# A minibinder against an Alteromonadales TIR domain

The target was a TIR domain-containing protein from Alteromonadales.

Target sequence: MESVFISYSTDASKKAKSVSNYLSKLGVNSFVFEKNLEREVGNHQAQIRNEISNSNSIILILSVRSKDSPWVSHELGIALGLNKQIYVFKTSHNMTLPNYIDTLNLRVLNKLDELDNYYKKIGK

Starting binder: MKEELIKIFKEQEEKDFSGGFATFYNQAIVYYYLSLSGTEQNKKNKKKIKKLKKKDLKAFKKQVGLPDSVSFEEVLDAMLEMLKEQDEASQ

Folding the sequences together gives this model.
Amino acid sequence: MESVFISYSTDASKKAKSVSNYLSKLGVNSFVFEKNLEREVGNHQAQIRNEISNSNSIILILSVRSKDSPWVSHELGIALGLNKQIYVFKTSHNMTLPNYIDTLNLRVLNKLDELDNYYKKIGK
Amino acid sequence: MKEELIKIFKEQEEKDFSGGFATFYNQAIVYYYLSLSGTEQNKKNKKKIKKLKKKDLKAFKKQVGLPDSVSFEEVLDAMLEMLKEQDEASQ
């Protein structure tokens, strides 16, 4: 079964759940850590590395907080180092990517139904 | 100098993780992980990130209070060592 790691900051928790629910309707499992301020930095790096390694792809939820989040930057970096497929999901159509993400030429999604292009199985 | 820079960066992270410091730090994180992989795509992305970090260096130094004489390579090497230590401690 295909699985996706969802990287996000706490200001995007609702969007992360929406993406996870949408993927579930497509038969795709997702990994979404419950996050709060005490847990955004710390002891979860080994677990995060393992979950990203076991995932087929990562979806980065781009939000105001994730643009400045070292936690999200670590998750992005791990995924890049493991050569995982990475998608950027913008929480707002007008949001600009930080330059260091933009230069990576990652695929950018703005709406949930665009997930069909990457996760919906052919032959249905 | 490297250890002194690492101390300054850790103090800045605790004091105020924003602005030019946050930009440079987050770019350094991505650069660090790209350096662990030898694929051609990751080598290409590493070069692109390095180019961006040079453009952001001036703002970083101003926010942290580093003299102009501290080079890009000194800052990057110190930050990469700091990140390596964090990574090894997490395994």

All structures and binding effects described here came from computational prediction, not from experiment.

## The binder's loops and flanking helices

The first mutant combined I6V, F17Y and S37Y. Binder I6 lay outside the interface, F17 rested on target P70, and S37 met target G81. Computed binding went up, and this mutant became the baseline. V6 stayed clear, Y17 kept the proline contact, and Y37 reached target L82 and hydrogen-bonded to target R49. No single substitution could be credited.

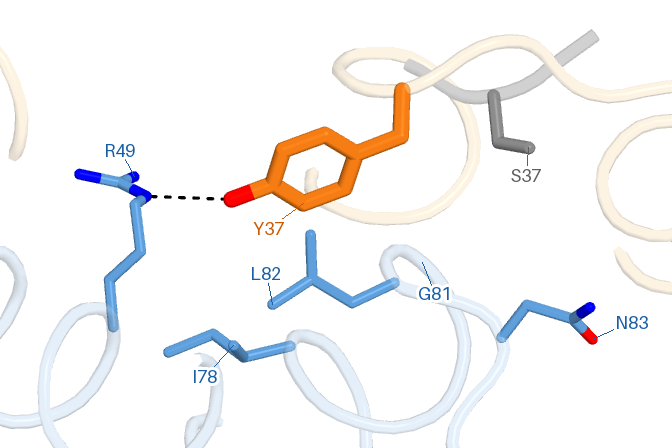
S37Y near target R49, G81 and L82, with the old side chain gray, the new one orange and target residues blue. Here and below, any dashes link polar atoms that lie close in one sampled model; the text follows the consensus of the predictions, so the two can differ.

I29V, N45R and D87T came next. Binder I29 had covered target P70, S73 and H74, N45 had touched target L104, and D87 had formed a salt bridge with target R49. The mutant was far inferior by the score and was dropped. R45 added target L80, but the shorter V29 lost P70 and neutral T87 lost the bridge; either loss might have mattered.

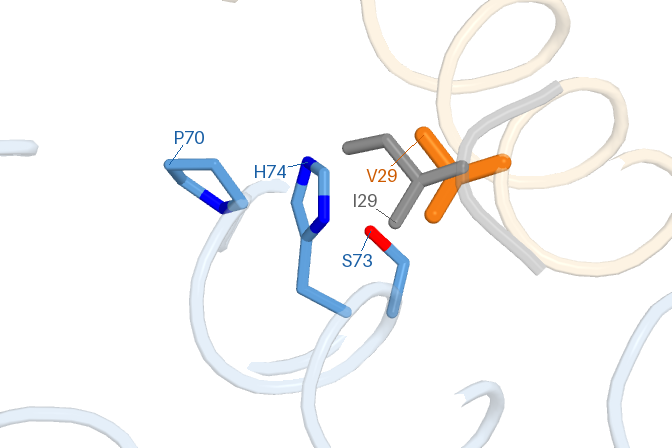
I29V beside target P70, S73 and H74.

K53L replaced a helix 3 lysine that had no lasting contact with the target. It was predicted to boost binding and joined the baseline. The leucine also stayed off the target, so contacts did not explain the gain. Leucine favors helices and may have steadied the binder's own fold.

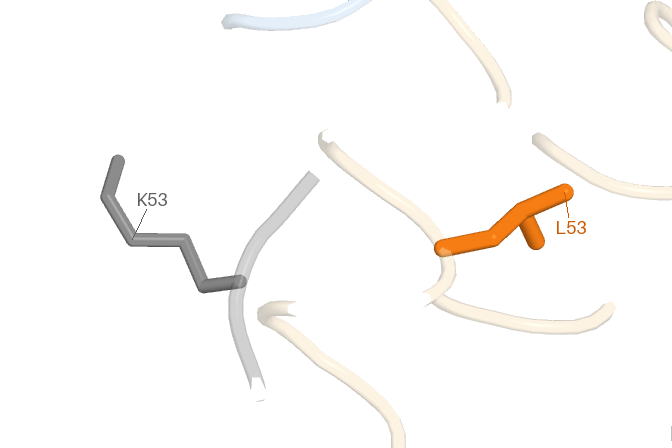
K53L, with the old binder overlaid on the new pose and no target residue close enough to draw.

N26D, Q86H and D87L were tested together. Binder N26 had hydrogen-bonded to target S73 and the K67 backbone, Q86 had grazed target G42 and Q45, and D87 had paired with target R49. Computed binding went down sharply, leaving the baseline unchanged. The salt bridge vanished, H86 made no contact, and D26 held S73 but lost K67. Aspartate lacks the amide NH₂ with which asparagine can bond to a backbone carbonyl, a possible contributor.

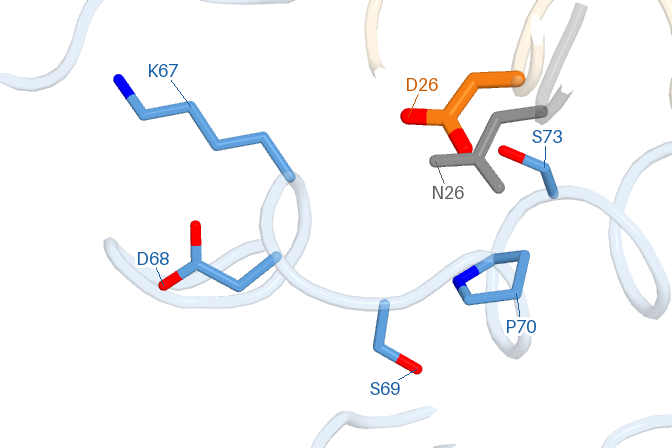
N26D near target K67, D68 and S73.

Y37M removed the binder ring that lay against target G81 and L82 and hydrogen-bonded to target R49. Predicted binding held level, and tyrosine was retained. Methionine preserved the packing without the hydrogen bond, suggesting that this bond added little.

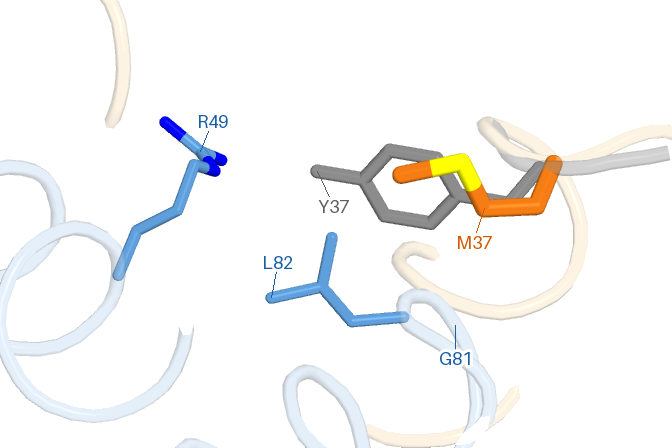
Y37M beside target R49, G81 and L82.

## Helix 2 and its surroundings

V30S altered a binder valine nestled against target S73, G77 and Y100. This mutant was expected to be a weaker binder and was set aside. Serine only brushed target G77, L80 and Y100. Glycine leaves a helix surface exposed, and valine's methyl groups probably covered this patch better than a small polar side chain could.

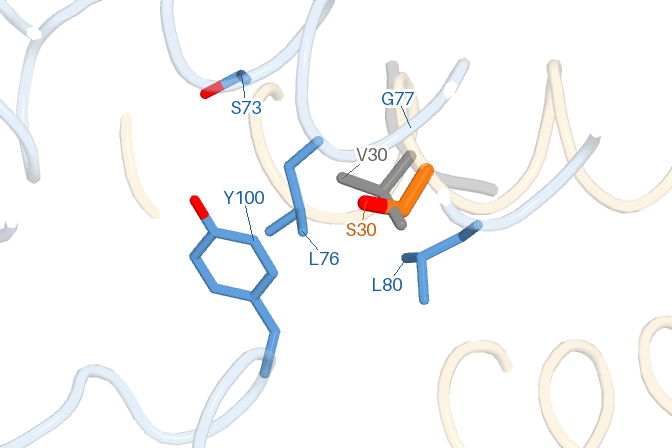
V30S among target S73, G77, L80 and Y100.

Another mutant carried E4K, Y33E and Q86E. Binder E4 was away from the target and Q86 at its fringe, whereas Y33 lay across target H74, G77 and I78 and hydrogen-bonded to target Q45 and H74. The combination was predicted to diminish binding and was not kept. E33 gained a salt bridge to target R49 but lost the Q45 bond, and binder N26 lost its bond to target S73. Burying a charge may have cost more than the new pairing returned, though the substitutions were not separated.

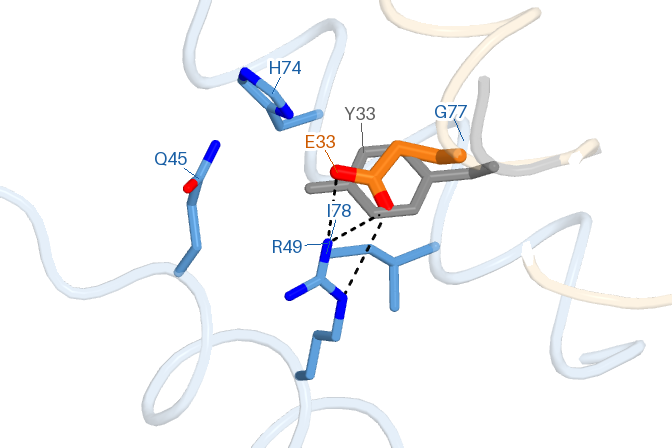
Y33E near target Q45, R49 and H74.

E14K and Q63S, both at binder positions off the interface, accompanied Y37S, which undid the tyrosine touching target R49, G81 and L82. The score was about the same, so the baseline stood. S37 reached only G81. Unless the other substitutions compensated, the large side chain was dispensable, casting doubt on its role in the first mutant's gain.

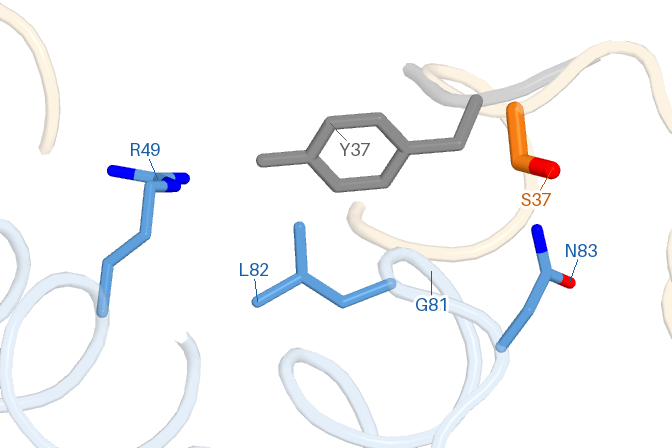
Y37S beside target R49, G81 and L82.

Y17A, Y33K and S90I followed. Binder Y17 had leaned on target P70, Y33 had spanned target Q45, H74, G77 and I78, and S90 had hydrogen-bonded to the target A46 backbone. Computed binding went down, and none was adopted. A17 lost the proline, I90 merely skimmed target G42, and K33 kept its packing but neither hydrogen bond. A positive charge near target R49 may have been unfavorable, although the other losses could equally have been responsible.

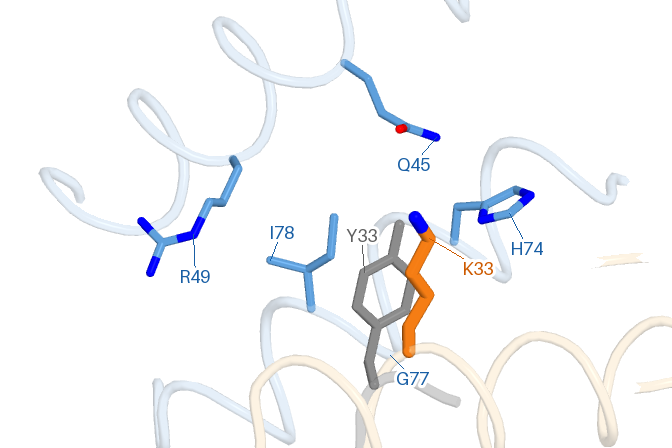
Y33K near target R49, H74 and I78.

I29L, K55E and D87L changed the binder's contact with target P70, S73 and H74, a faint contact with target N99, and the salt bridge to target R49, respectively. The mutant was expected to be a much weaker binder and was discarded. L29 retained its neighbors, while E55 made no contact and L87 could not pair with the arginine. The recurring loss of that bridge made D87 the leading suspect.

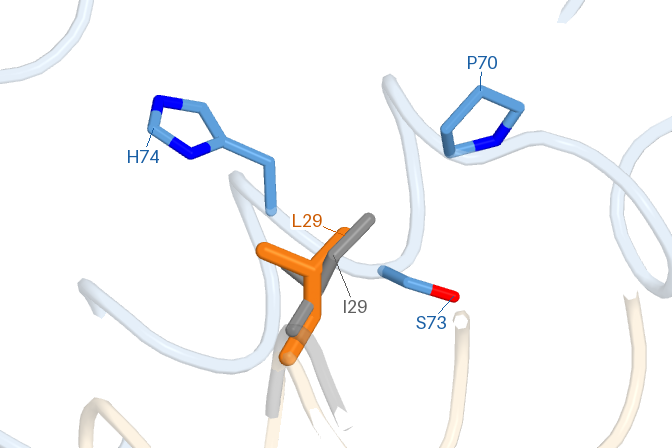
I29L against target P70, S73 and H74.

Y33W enlarged the binder ring that covered target H74, G77 and I78 and bonded to target Q45 and H74. Computed binding scarcely moved, and Y33 stayed. Tryptophan kept the H74 hydrogen bond and lay against target Q45, R49, G77 and I78. The site apparently had room for more bulk without rewarding it.

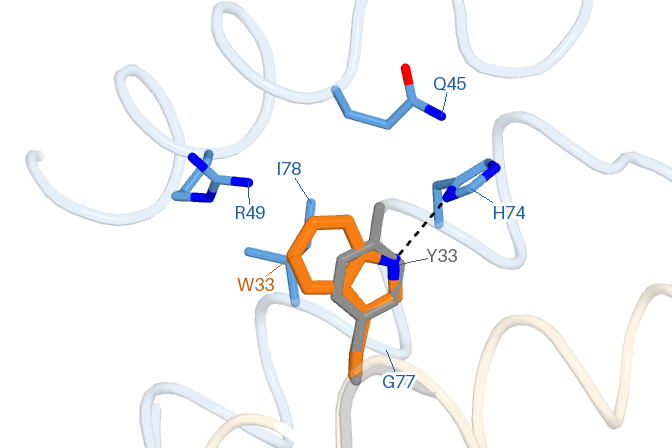
Y33W among target Q45, R49, H74 and I78.

N26Q, Q27S and Q86E were then combined. Binder N26 had bonded to target K67 and S73, Q27 had rested against target Y100, and Q86 had been peripheral. The mutant was far inferior by the score and was abandoned. The binder shifted on the target: Q26 and E86 made no contacts, and S27 now met target H74 and G77. Positions 26 and 27 may together have helped set the placement of helix 2.

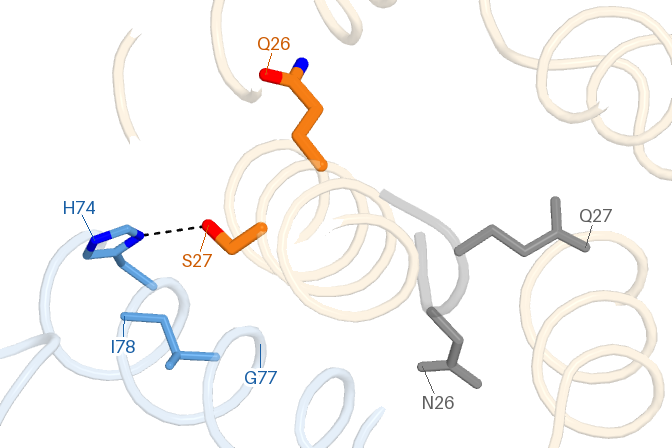
N26Q and Q27S near target H74, G77 and I78, with the old binder overlaid on the new pose.

E13F, Q27N and Y32N replaced binder residues that, respectively, skimmed target R39, lay against target Y100 and grazed target Q45. They were predicted to diminish binding greatly, and the baseline remained. F13 and N32 made no contacts, the shorter N27 hardly reached Y100, and binder V30 and I49 also lost that ring. Poorer coverage of Y100 was a plausible cause, as was a disturbed binder fold.

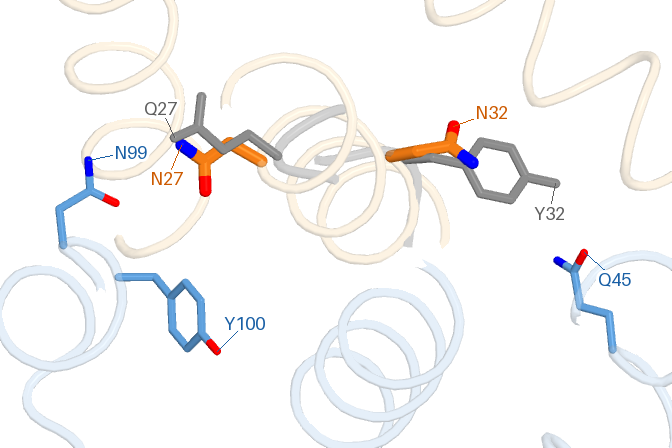
Q27N and Y32N near target Q45, N99 and Y100.

## The region around target Q45 and H74

S90T added a methyl group to the binder serine bonded to the target A46 backbone. Predicted binding was essentially unchanged, and serine was kept. Threonine gave up the bond and touched target N43 instead, suggesting that this near-terminal position had some freedom.

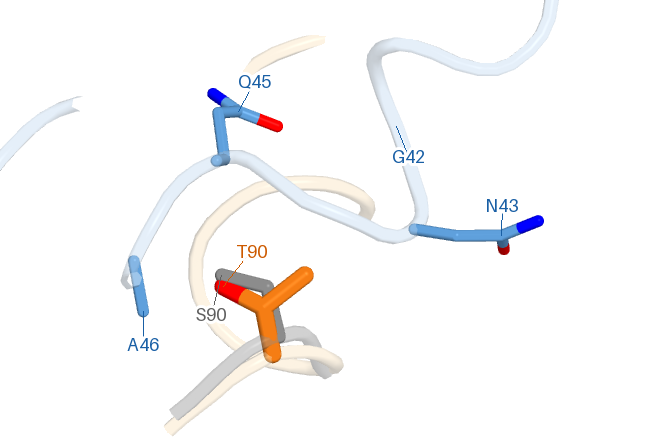
S90T near target N43, Q45 and A46.

I29Y put an aromatic ring where the binder's isoleucine had fitted against target P70, S73 and H74. Computed binding went down, so isoleucine remained. Y29 hydrogen-bonded to target Q45 and H74 but left P70 and S73, while binder Y33 lost its own H74 bond. The new polar contacts apparently did not make up for the lost fit.

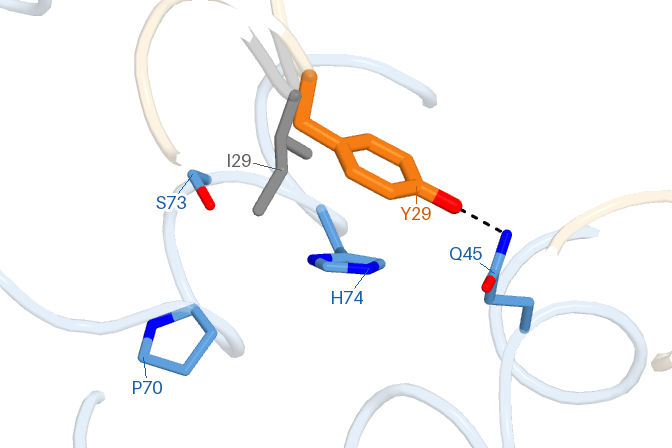
I29Y among target Q45, P70, S73 and H74.

Q86E was tested alone, at the binder position that lightly touched target G42 and Q45. It was level with the baseline by the score and was not adopted. Glutamate made the same faint contacts. This suggested that the two earlier mutants containing Q86E had suffered from their other substitutions.

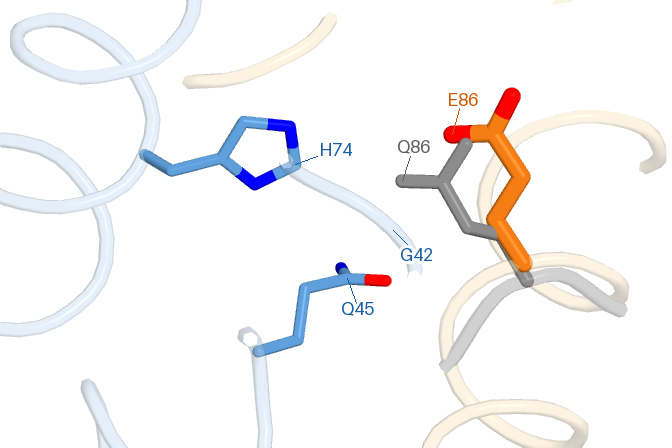
Q86E near target G42 and Q45.

Y33Q exchanged the binder ring spanning target Q45, H74, G77 and I78 for a flexible amide. Expected binding stayed about the same, and the baseline was kept. Glutamine hydrogen-bonded to target Q45 and R49 and still covered G77 and I78. Neither an aromatic ring nor the H74 bond therefore seemed essential here.

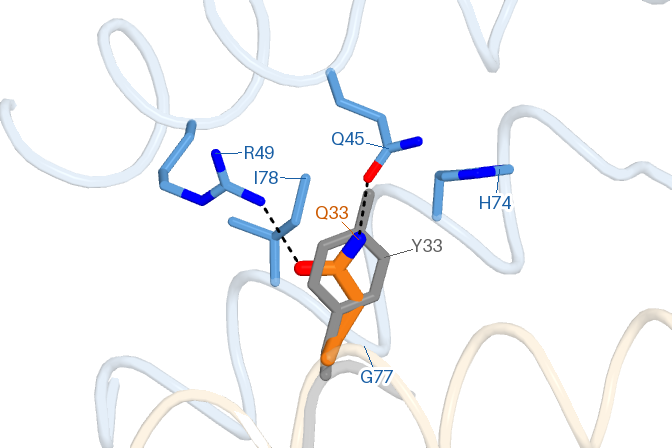
Y33Q among target Q45, R49, G77 and I78.

## What the target favored

The best design carried I6V, F17Y, S37Y and K53L. It had a confidently modelled interface and was far superior to the starting binder by the score.

Final binder: MKEELVKIFKEQEEKDYSGGFATFYNQAIVYYYLSLYGTEQNKKNKKKIKKLLKKDLKAFKKQVGLPDSVSFEEVLDAMLEMLKEQDEASQ

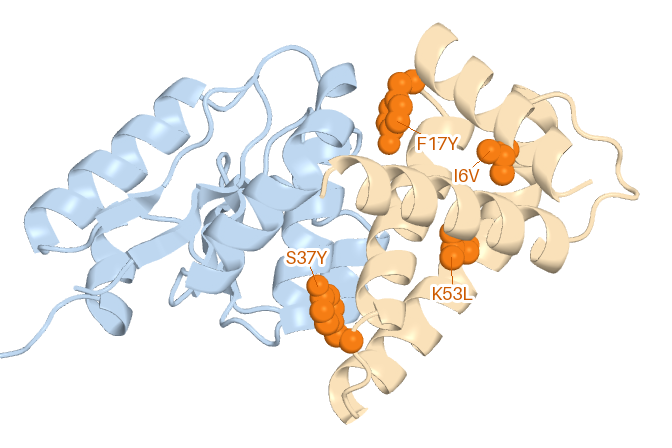
The final complex, with the target pale blue, the binder pale orange and the side chains that differ from the start as orange spheres.

The predictions favored compact hydrophobic side chains on binder helix 2: isoleucine at 29 against target P70, S73 and H74, and valine at 30 against target G77 and Y100. Single substitutions argued against tyrosine at 29 and serine at 30.

They also favored keeping binder N26 for hydrogen bonds to target K67 and S73, Q27 against target Y100, and acidic D87 opposite target R49. Every mutant altering one of these fell steeply in computed binding, though none was changed alone. Binder Y17 covered target P70, and helix 3 met target Y100 through I49 and L52, which were never varied.

Position 33 accepted neutral side chains able to pack and hydrogen-bond, namely tyrosine, tryptophan or glutamine; charged ones appeared only in inferior mutants. Binder positions 37, 86 and 90 tolerated change, and leucine was preferred to lysine at 53, away from the target. Above all, the predictions favored preserving the close fit of helix 2 and the salt bridge from D87 over trading them for new polar contacts.